A nanobody against a VapC family toxin

The starting design was a 114-residue nanobody that sat against a largely helical surface of its target, a VapC family toxin from a type II toxin-antitoxin system of Oscillospiraceae.

Target sequence: MKKVVFDTNVILNAAMGRDGSEMAQQLIQSVVDGEIAGTVTANSITDIHYIVKKRAGDEKARMVVYNVLALFDIAPVDGDACSMALNTDMSDYEDAVLAVCAAREGADYIATNDEGLIKAKGSPVTALRPGDVMKAIVDR

Starting nanobody: QVQLVESGGGLVQAGGSLRLSCAASGSILRNSIMGWYRQAPGKQRELVAAITSGGSTKYADSVKGRFTLSRDNAKNTVYLQMNSLKPEDTAVYYCNVETILQYWGQGTQVTVSS

Predicted structure:
């Protein structure tokens, strides 16, 4: 079973039904169907709650968070991850923390829409757009 | 692999009643919002009623007092009891289930003749 760490923006784009979210929705559906193991970092949970509450209210924010916690593994973000992220060659510290956490979880891919993370030098885990993750899972 | 099966639509005289049901299957139903939307020709889809897994409900103002939404968590089924139907209730009624994602039924026609 392939393991995919989801960047916050992939969960948010799918939950809010934004334009261009169709591949993110399909990839999340693969987690729902038990075809892949989905993981989010612990700090992504707080970001998801904040943004969904701001845009769509408390009830929806709590429902999305509850279902993410039920369906996804939660990768810890601890002091060791923060320290390891400083030792990468990655220029964006937040992306480096995500990538280090993904590596510790044994992730096959990071799903993200962030061009900087996709093209990042020194990432220990391959980052791809949701559609490219879907293709990589099927082709293997 | 989520399936929503709607039933109970049809033709009814004004003042009559219908009961819609929507059964959901698949692994999506923990802590969901379930409900009904409707769309009349040439109009936007609008919320009719929604219910959380804990039993909290919300109704469109146009249906309050006439429609009652209930939910059977064991069967993953939501029911819309529609009483005192009016011609303006004529629409295609869509079952909706929301978790992280939204899932939609194919729709069931409700026609209320005067």
């Amino acid at each position: 079973m392939k393991k995919v760490v989801f960047d916050t923006n992939v969960i948010l784009n799918a939950a809010m039904g934004r334009d261009g979210s169709e591949m993110a929705q399909q990839l999340i559906q693969s987690v729902v169907d038990g075809e892949i193991a989905g993981t989010v970092t612990a700090n992504s949970i707080t970001d998801i709650h904040y943004i969904v509450k701001k845009r769509a209210g408390d009830e929806k924010a709590r429902m999305v968070v509850y279902n993410v916690l039920a369906l996804f593994d939660i990768a810890p973000v601890d002091g060791d991850a923060c320290s390891m992220a400083l030792n990468t060659d990655m220029s964006d510290y937040e992306d480096a923390v995500l990538a280090v956490c993904a590596a510790r979880e044994g992730a096959d891919y990071i799903a993200t829409n962030d061009e900087g993370l996709i093209k990042a030098k020194g990432s220990p885990v391959t980052a791809l757009r949701p559609g490219d993750v879907m293709k990589a899972i099927v082709d293997r | 692999q989520v399936q929503l099966v709607e039933s109970g639509g049809g033709l009814v005289q004004a003042g009559g009643s219908l009961r819609l049901s929507c059964a959901a299957s698949g692994s999506i139903l923990r802590n969901s919002i379930m409900g009904w939307y409707r769309q009349a020709p040439g109009k936007q889809r609008e919320l009719v009623a929604a219910i959380t897994s804990g039993g909290s409900t919300k109704y469109a103002d146009s249906v309050k007092g006439r429609f009652t939404l209930s939910r059977d968590n064991a069967k993953n089924t939501v029911y819309l009891q529609m009483n005192s139907l009016k011609p303006e209730d004529t629409a295609v009624y869509y079952c909706n289930v929301e978790t992280i994602l939204q899932y939609w039924g194919q729709g069931t026609q409700v026609t209320v003749s005067s």

Residues are numbered sequentially along each chain, not by an antibody convention. In CDR3, E98 formed a salt bridge with target K60, I100 and L101 lay against the helices carrying target I28 and N67, and Y103 hydrogen-bonded to target Q29. CDR1 reached target V32, M63, Y66 and N67. All structures and effects here were computed by comparing predicted interfaces, and none was measured. Each mutant carried one swap in the nanobody and was compared with the baseline, the best design up to that point.

The first mutant was E98->D, shortening the acid that paired with target K60 and rested on M63. Introduced into this binder, it was a predicted improvement and became the baseline. D98 kept both interactions and also packed against K60. Binder L29 now met target N67, binder I33 met K60, and binder Q102 hydrogen-bonded to the backbone of target A15. The shorter acid may have let the loops settle closer while preserving the charge pair.

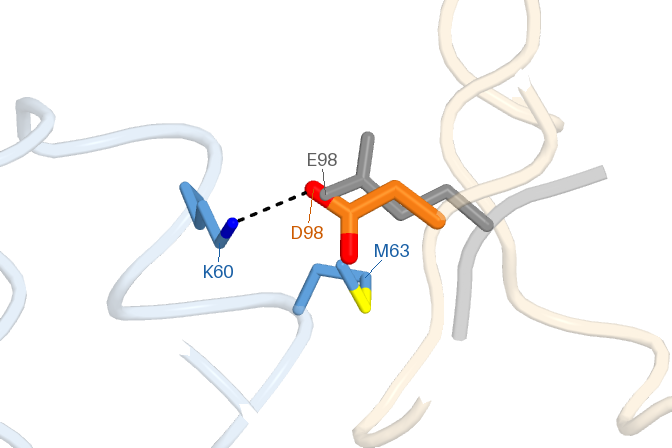
E98->D beside target K60 and M63, with the old side chain gray, the new one orange and target residues blue. Dashes in these pictures mark polar contacts in a single prediction; a bond that most other predictions lack is treated as absent in the text.

D98->N replaced the acid facing target K60 with an amide. Taken alone, this variant was predicted to bind less tightly than the baseline. N98 only grazed target A15, K60 and M63, and the salt bridge was gone. Since the two side chains are nearly the same size, the charge was probably what mattered.

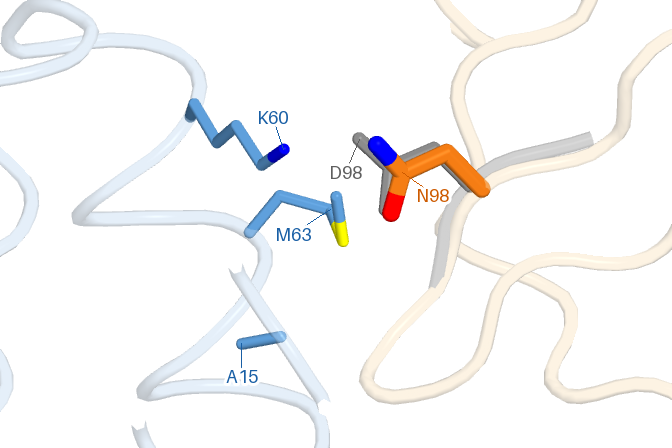
D98->N with target A15, K60 and M63.

In CDR1, S27->G removed a serine that, in this baseline, hydrogen-bonded to target D33 and, through its backbone, to Q29. When the swap was modeled, the complex was destabilized. G27 held no consistent contact, and although binder I28 reached target L71, the contacts gained by binder L29, I33 and Q102 disappeared. Losing the hydroxyl and adding flexibility probably loosened the loop.

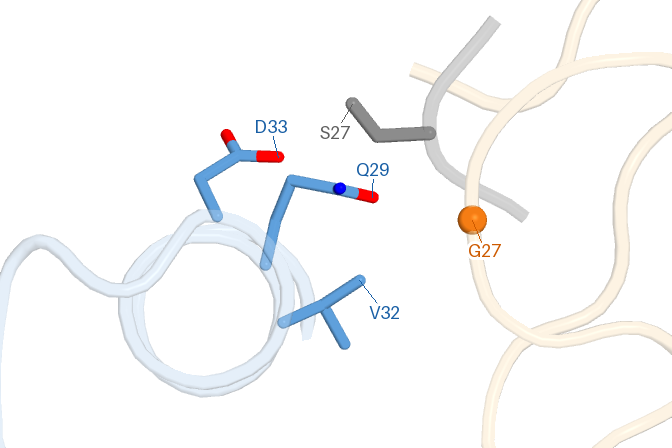
S27->G with target Q29, V32 and D33.

I100->V trimmed the CDR3 side chain lying against target I28, N67 and V68. Incorporating it was predicted to reduce affinity. Valine still met I28 and N67 but no longer reached V68, suggesting that isoleucine's extra carbon helped fill the space between the helices.

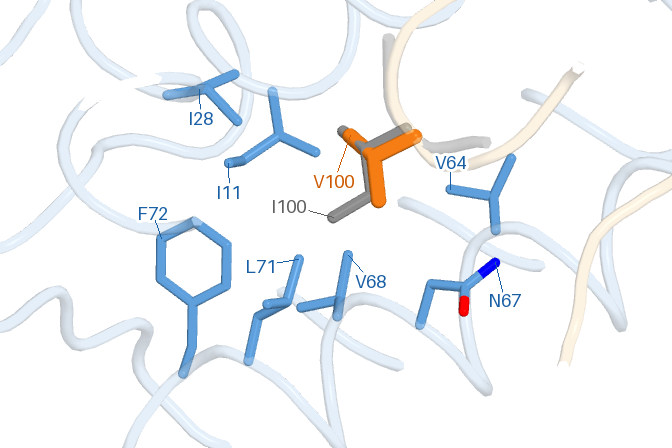
I100->V among target I11, I28, V64, N67, V68, L71 and F72.

Next door, T99->Y put an aromatic ring where threonine had only brushed target M63, V64 and N67. This was a large setback for predicted binding. The mutant could not be placed on the target with confidence, so its contacts were unknown. A lightly touching residue can still have little room around it, and tyrosine may have been too big.

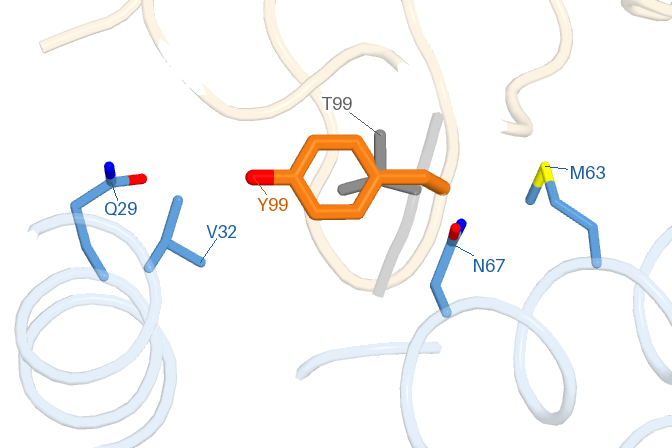
T99->Y with target Q29, V32, M63 and N67.

D98->M exchanged the partner of target K60 for a longer, nonpolar side chain. On its own, this variant was expected to bind far less tightly than the baseline. No reliable pose emerged. Methionine might in principle pack against target M63, but it cannot complement a lysine's charge, which likely cost it more.

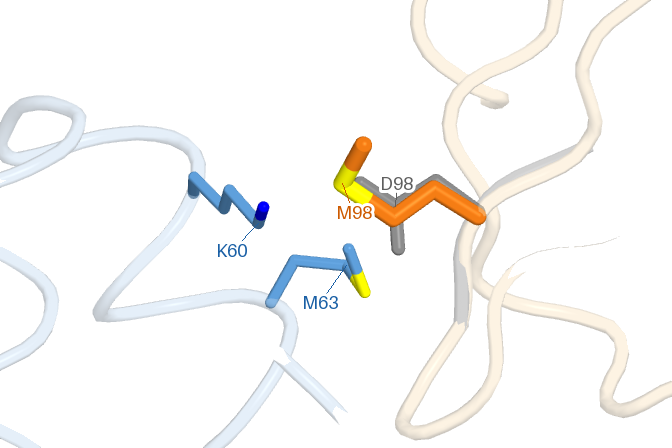
D98->M with target K60 and M63.

Y103->R replaced the CDR3 tyrosine that hydrogen-bonded to target Q29. In the model, the complex became less stable. Arginine also bonded to Q29, but binder I33 lost target K60 and binder Q102 lost target A15. The rigid ring may have helped position the loop in a way that a flexible, charged chain could not.

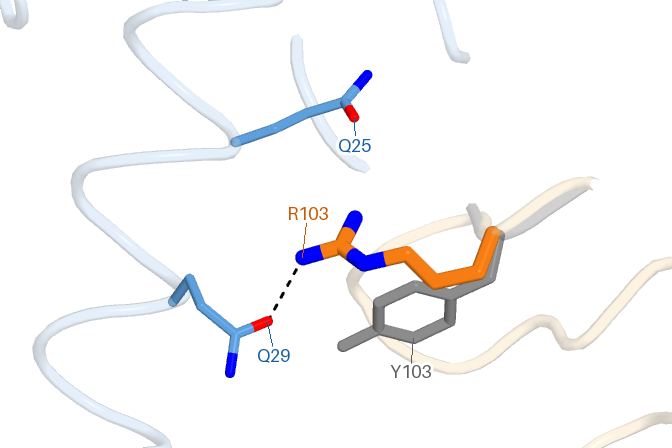
Y103->R with target Q25 and Q29.

T99->L set a branched hydrocarbon in place of the threonine skimming target M63, V64 and N67. The swap was predicted to reduce affinity sharply, and the binding pose was uncertain. Like tyrosine, leucine is larger than threonine and lacks its branch next to the backbone, so either crowding or a changed loop shape could have been responsible.

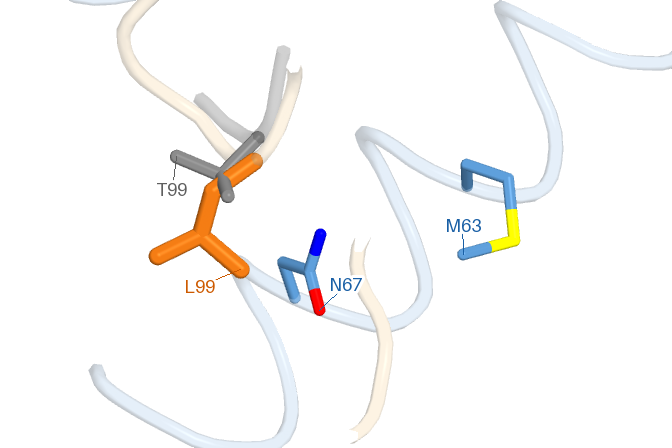
T99->L with target M63 and N67.

L29->D introduced a charge at the CDR1 leucine that leaned on target N67. It was a setback for modeled binding, with no trustworthy pose to inspect. One possibility is that the acid was poorly accommodated near target A70 and L71, whose side chains offer nothing to replace the water it would shed.

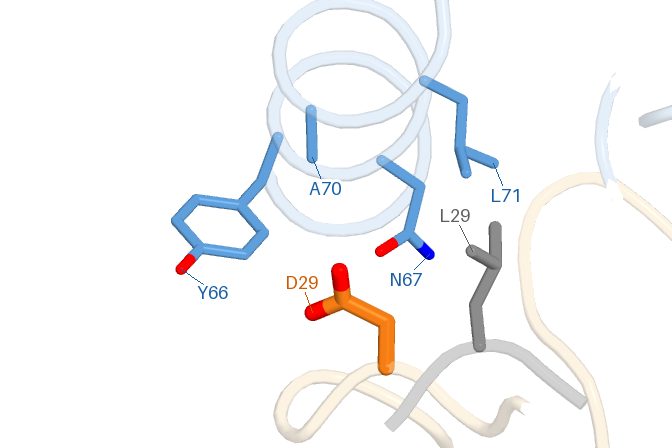
L29->D with target Y66, N67, A70 and L71.

D98->P put proline in place of the aspartate touching target K60 and M63. The prediction was for much weaker binding than the baseline, and the mutant found no convincing placement. Proline removes the charge, as asparagine and methionine did, and its constrained backbone may also have distorted CDR3.

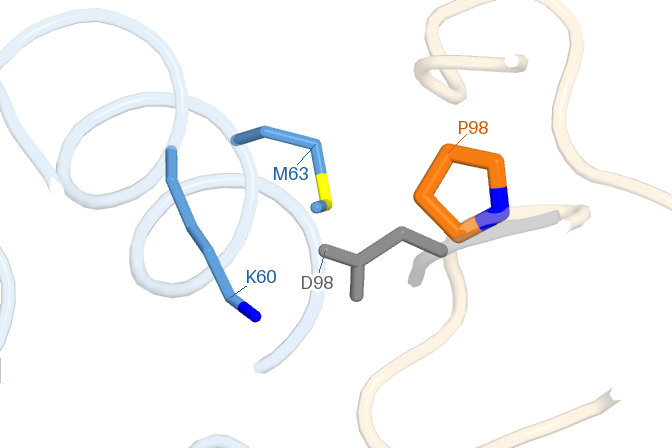
D98->P with target K60 and M63, the variant laid onto the earlier design's pose.

S32->N enlarged a CDR1 residue that made only glancing contact with target M63. When it was modeled, the stability of the complex was essentially unaffected, and the baseline stayed. Asparagine was just as loosely engaged, though binder Y103 picked up packing against target Q29. Position 32 seemed to contribute little with either residue.

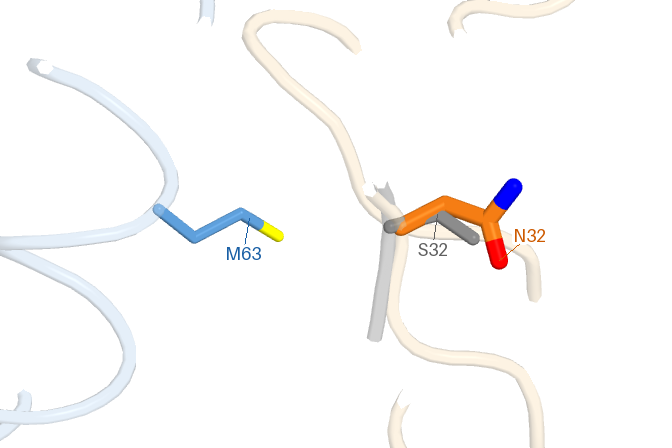
S32->N with target M63.

Q102->W replaced the CDR3 glutamine bonded to the backbone of target A15. Incorporating it was not expected to alter affinity appreciably, and it was not kept. Tryptophan lay against target R18 instead, while binder D98 lost its packing on target M63. The new contact apparently just offset what was given up.

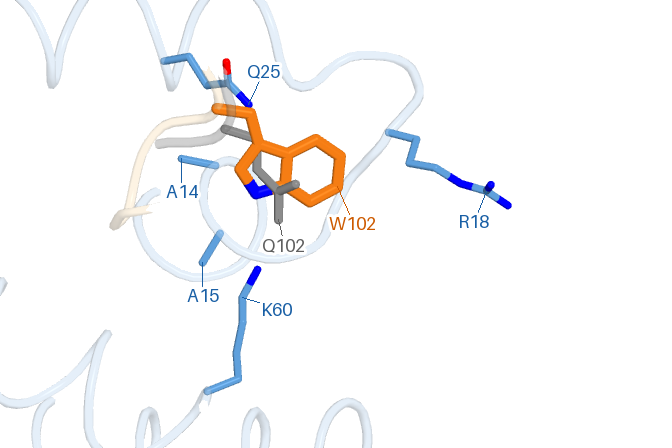
Q102->W with target A14, A15, R18, Q25 and K60.

S27->Y placed a ring at the CDR1 position bonded to target Q29 and D33. In this binder, it was a predicted loss for binding. Tyrosine packed against target V32 but made neither hydrogen bond. Together with the glycine result, this suggested that polar anchoring mattered here and that packing alone could not replace it.

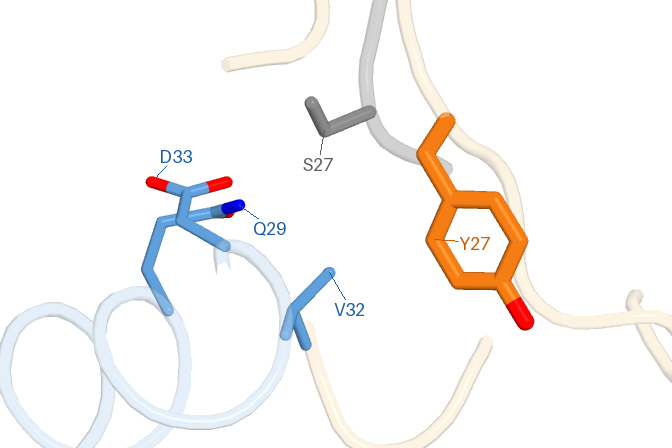
S27->Y with target Q29, V32 and D33.

I33->V shortened the CDR1 residue resting on target K60 and M63. Taken alone, the variant was predicted to bind about as tightly as the baseline, which was retained. Valine kept M63 and let go of K60, so that contact was probably dispensable. The same trim had been costly at binder position 100.

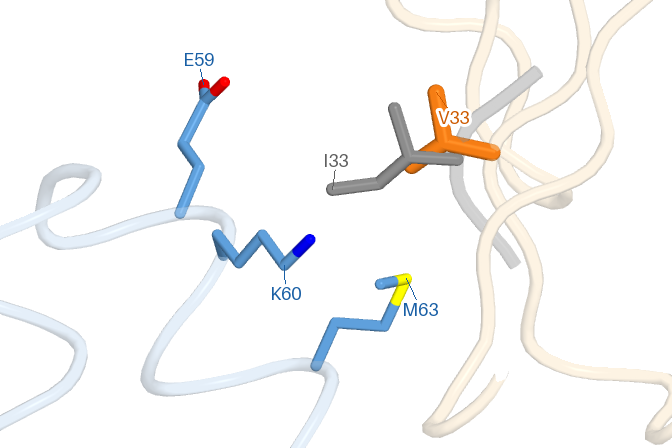
I33->V with target E59, K60 and M63.

L101->F enlarged the CDR3 leucine lying against target Q25, I28 and Q29. When this swap was modeled, the complex was greatly stabilized, and the mutant became the baseline, carrying D98 with it. Phenylalanine kept Q25 and I28, gave up Q29 and reached target A14. The backbone of binder T99 now hydrogen-bonded to target N67, and binder Y103 packed against Q29, although the I33 and Q102 contacts with target K60 and A15 were lost. The broad ring probably filled this patch better and reseated the loop.

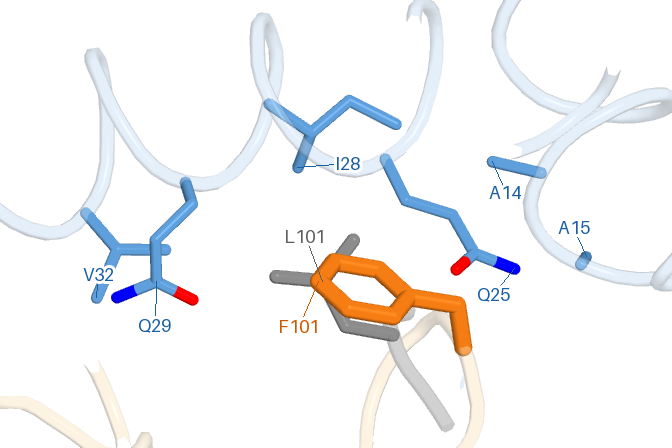
L101->F with target A14, A15, Q25, I28, Q29 and V32.

On that background, T99->H changed the residue whose backbone bonded to target N67. It was predicted to reduce affinity and was dropped. The bond survived, so the contacts did not explain the loss. Histidine was, however, another larger replacement, consistent with a preference for compact threonine.

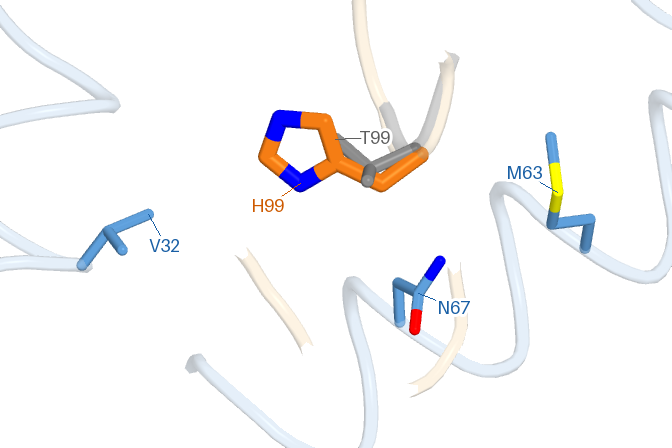
T99->H with target V32, M63 and N67.

S27->R lengthened a serine that by now held only its backbone bond to target Q29. Introduced into this binder, it was an improvement for predicted binding and was kept. Arginine retained that bond, added one to the backbone of target V32 and packed against V32 as well. Its long stem and polar tip seemed to combine packing with the hydrogen bonding that glycine and tyrosine had lost, though those were tested on an earlier baseline.

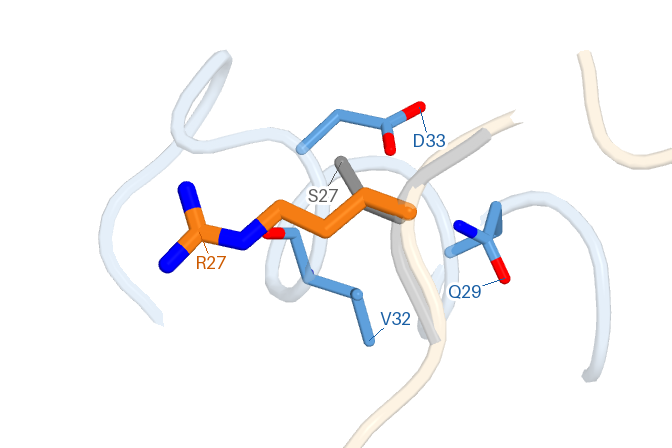
S27->R with target Q29, V32 and D33.

The best design overall combined E98->D, L101->F and S27->R. It was predicted to bind far better than the start, with a confidently modeled interface that also included a salt bridge from K58 in CDR2 to target E59.

Final nanobody: QVQLVESGGGLVQAGGSLRLSCAASGRILRNSIMGWYRQAPGKQRELVAAITSGGSTKYADSVKGRFTLSRDNAKNTVYLQMNSLKPEDTAVYYCNVDTIFQYWGQGTQVTVSS

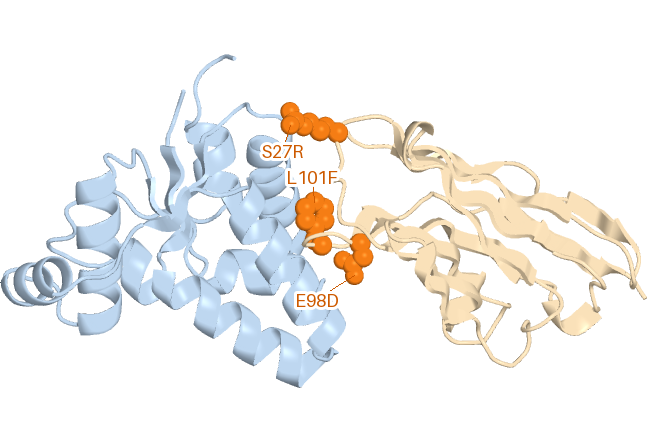
The whole final complex, with the target pale blue, the binder pale orange and the side chains that differ from the start as orange spheres.

For this target, the predictions favor an interface carried by CDR3: a short acid at binder position 98 facing target K60, compact threonine at 99, isoleucine at 100 reaching target I28 and V68, phenylalanine at 101 against target A14, Q25 and I28, and tyrosine at 103 beside target Q29. In CDR1 they favor arginine at 27, which both bonds to and packs on target V32, and leucine at 29 against target N67 and L71, with N31 lying along target Y66 and N67 throughout the starting and final poses. Binder positions 32, 33 and 102 each tolerated the swap tried, without gain. The changes to avoid, on these predictions, are removing the charge at 98, enlarging 99, shortening 100, putting an acid at 29 or arginine at 103, and giving up the hydrogen bonds at 27.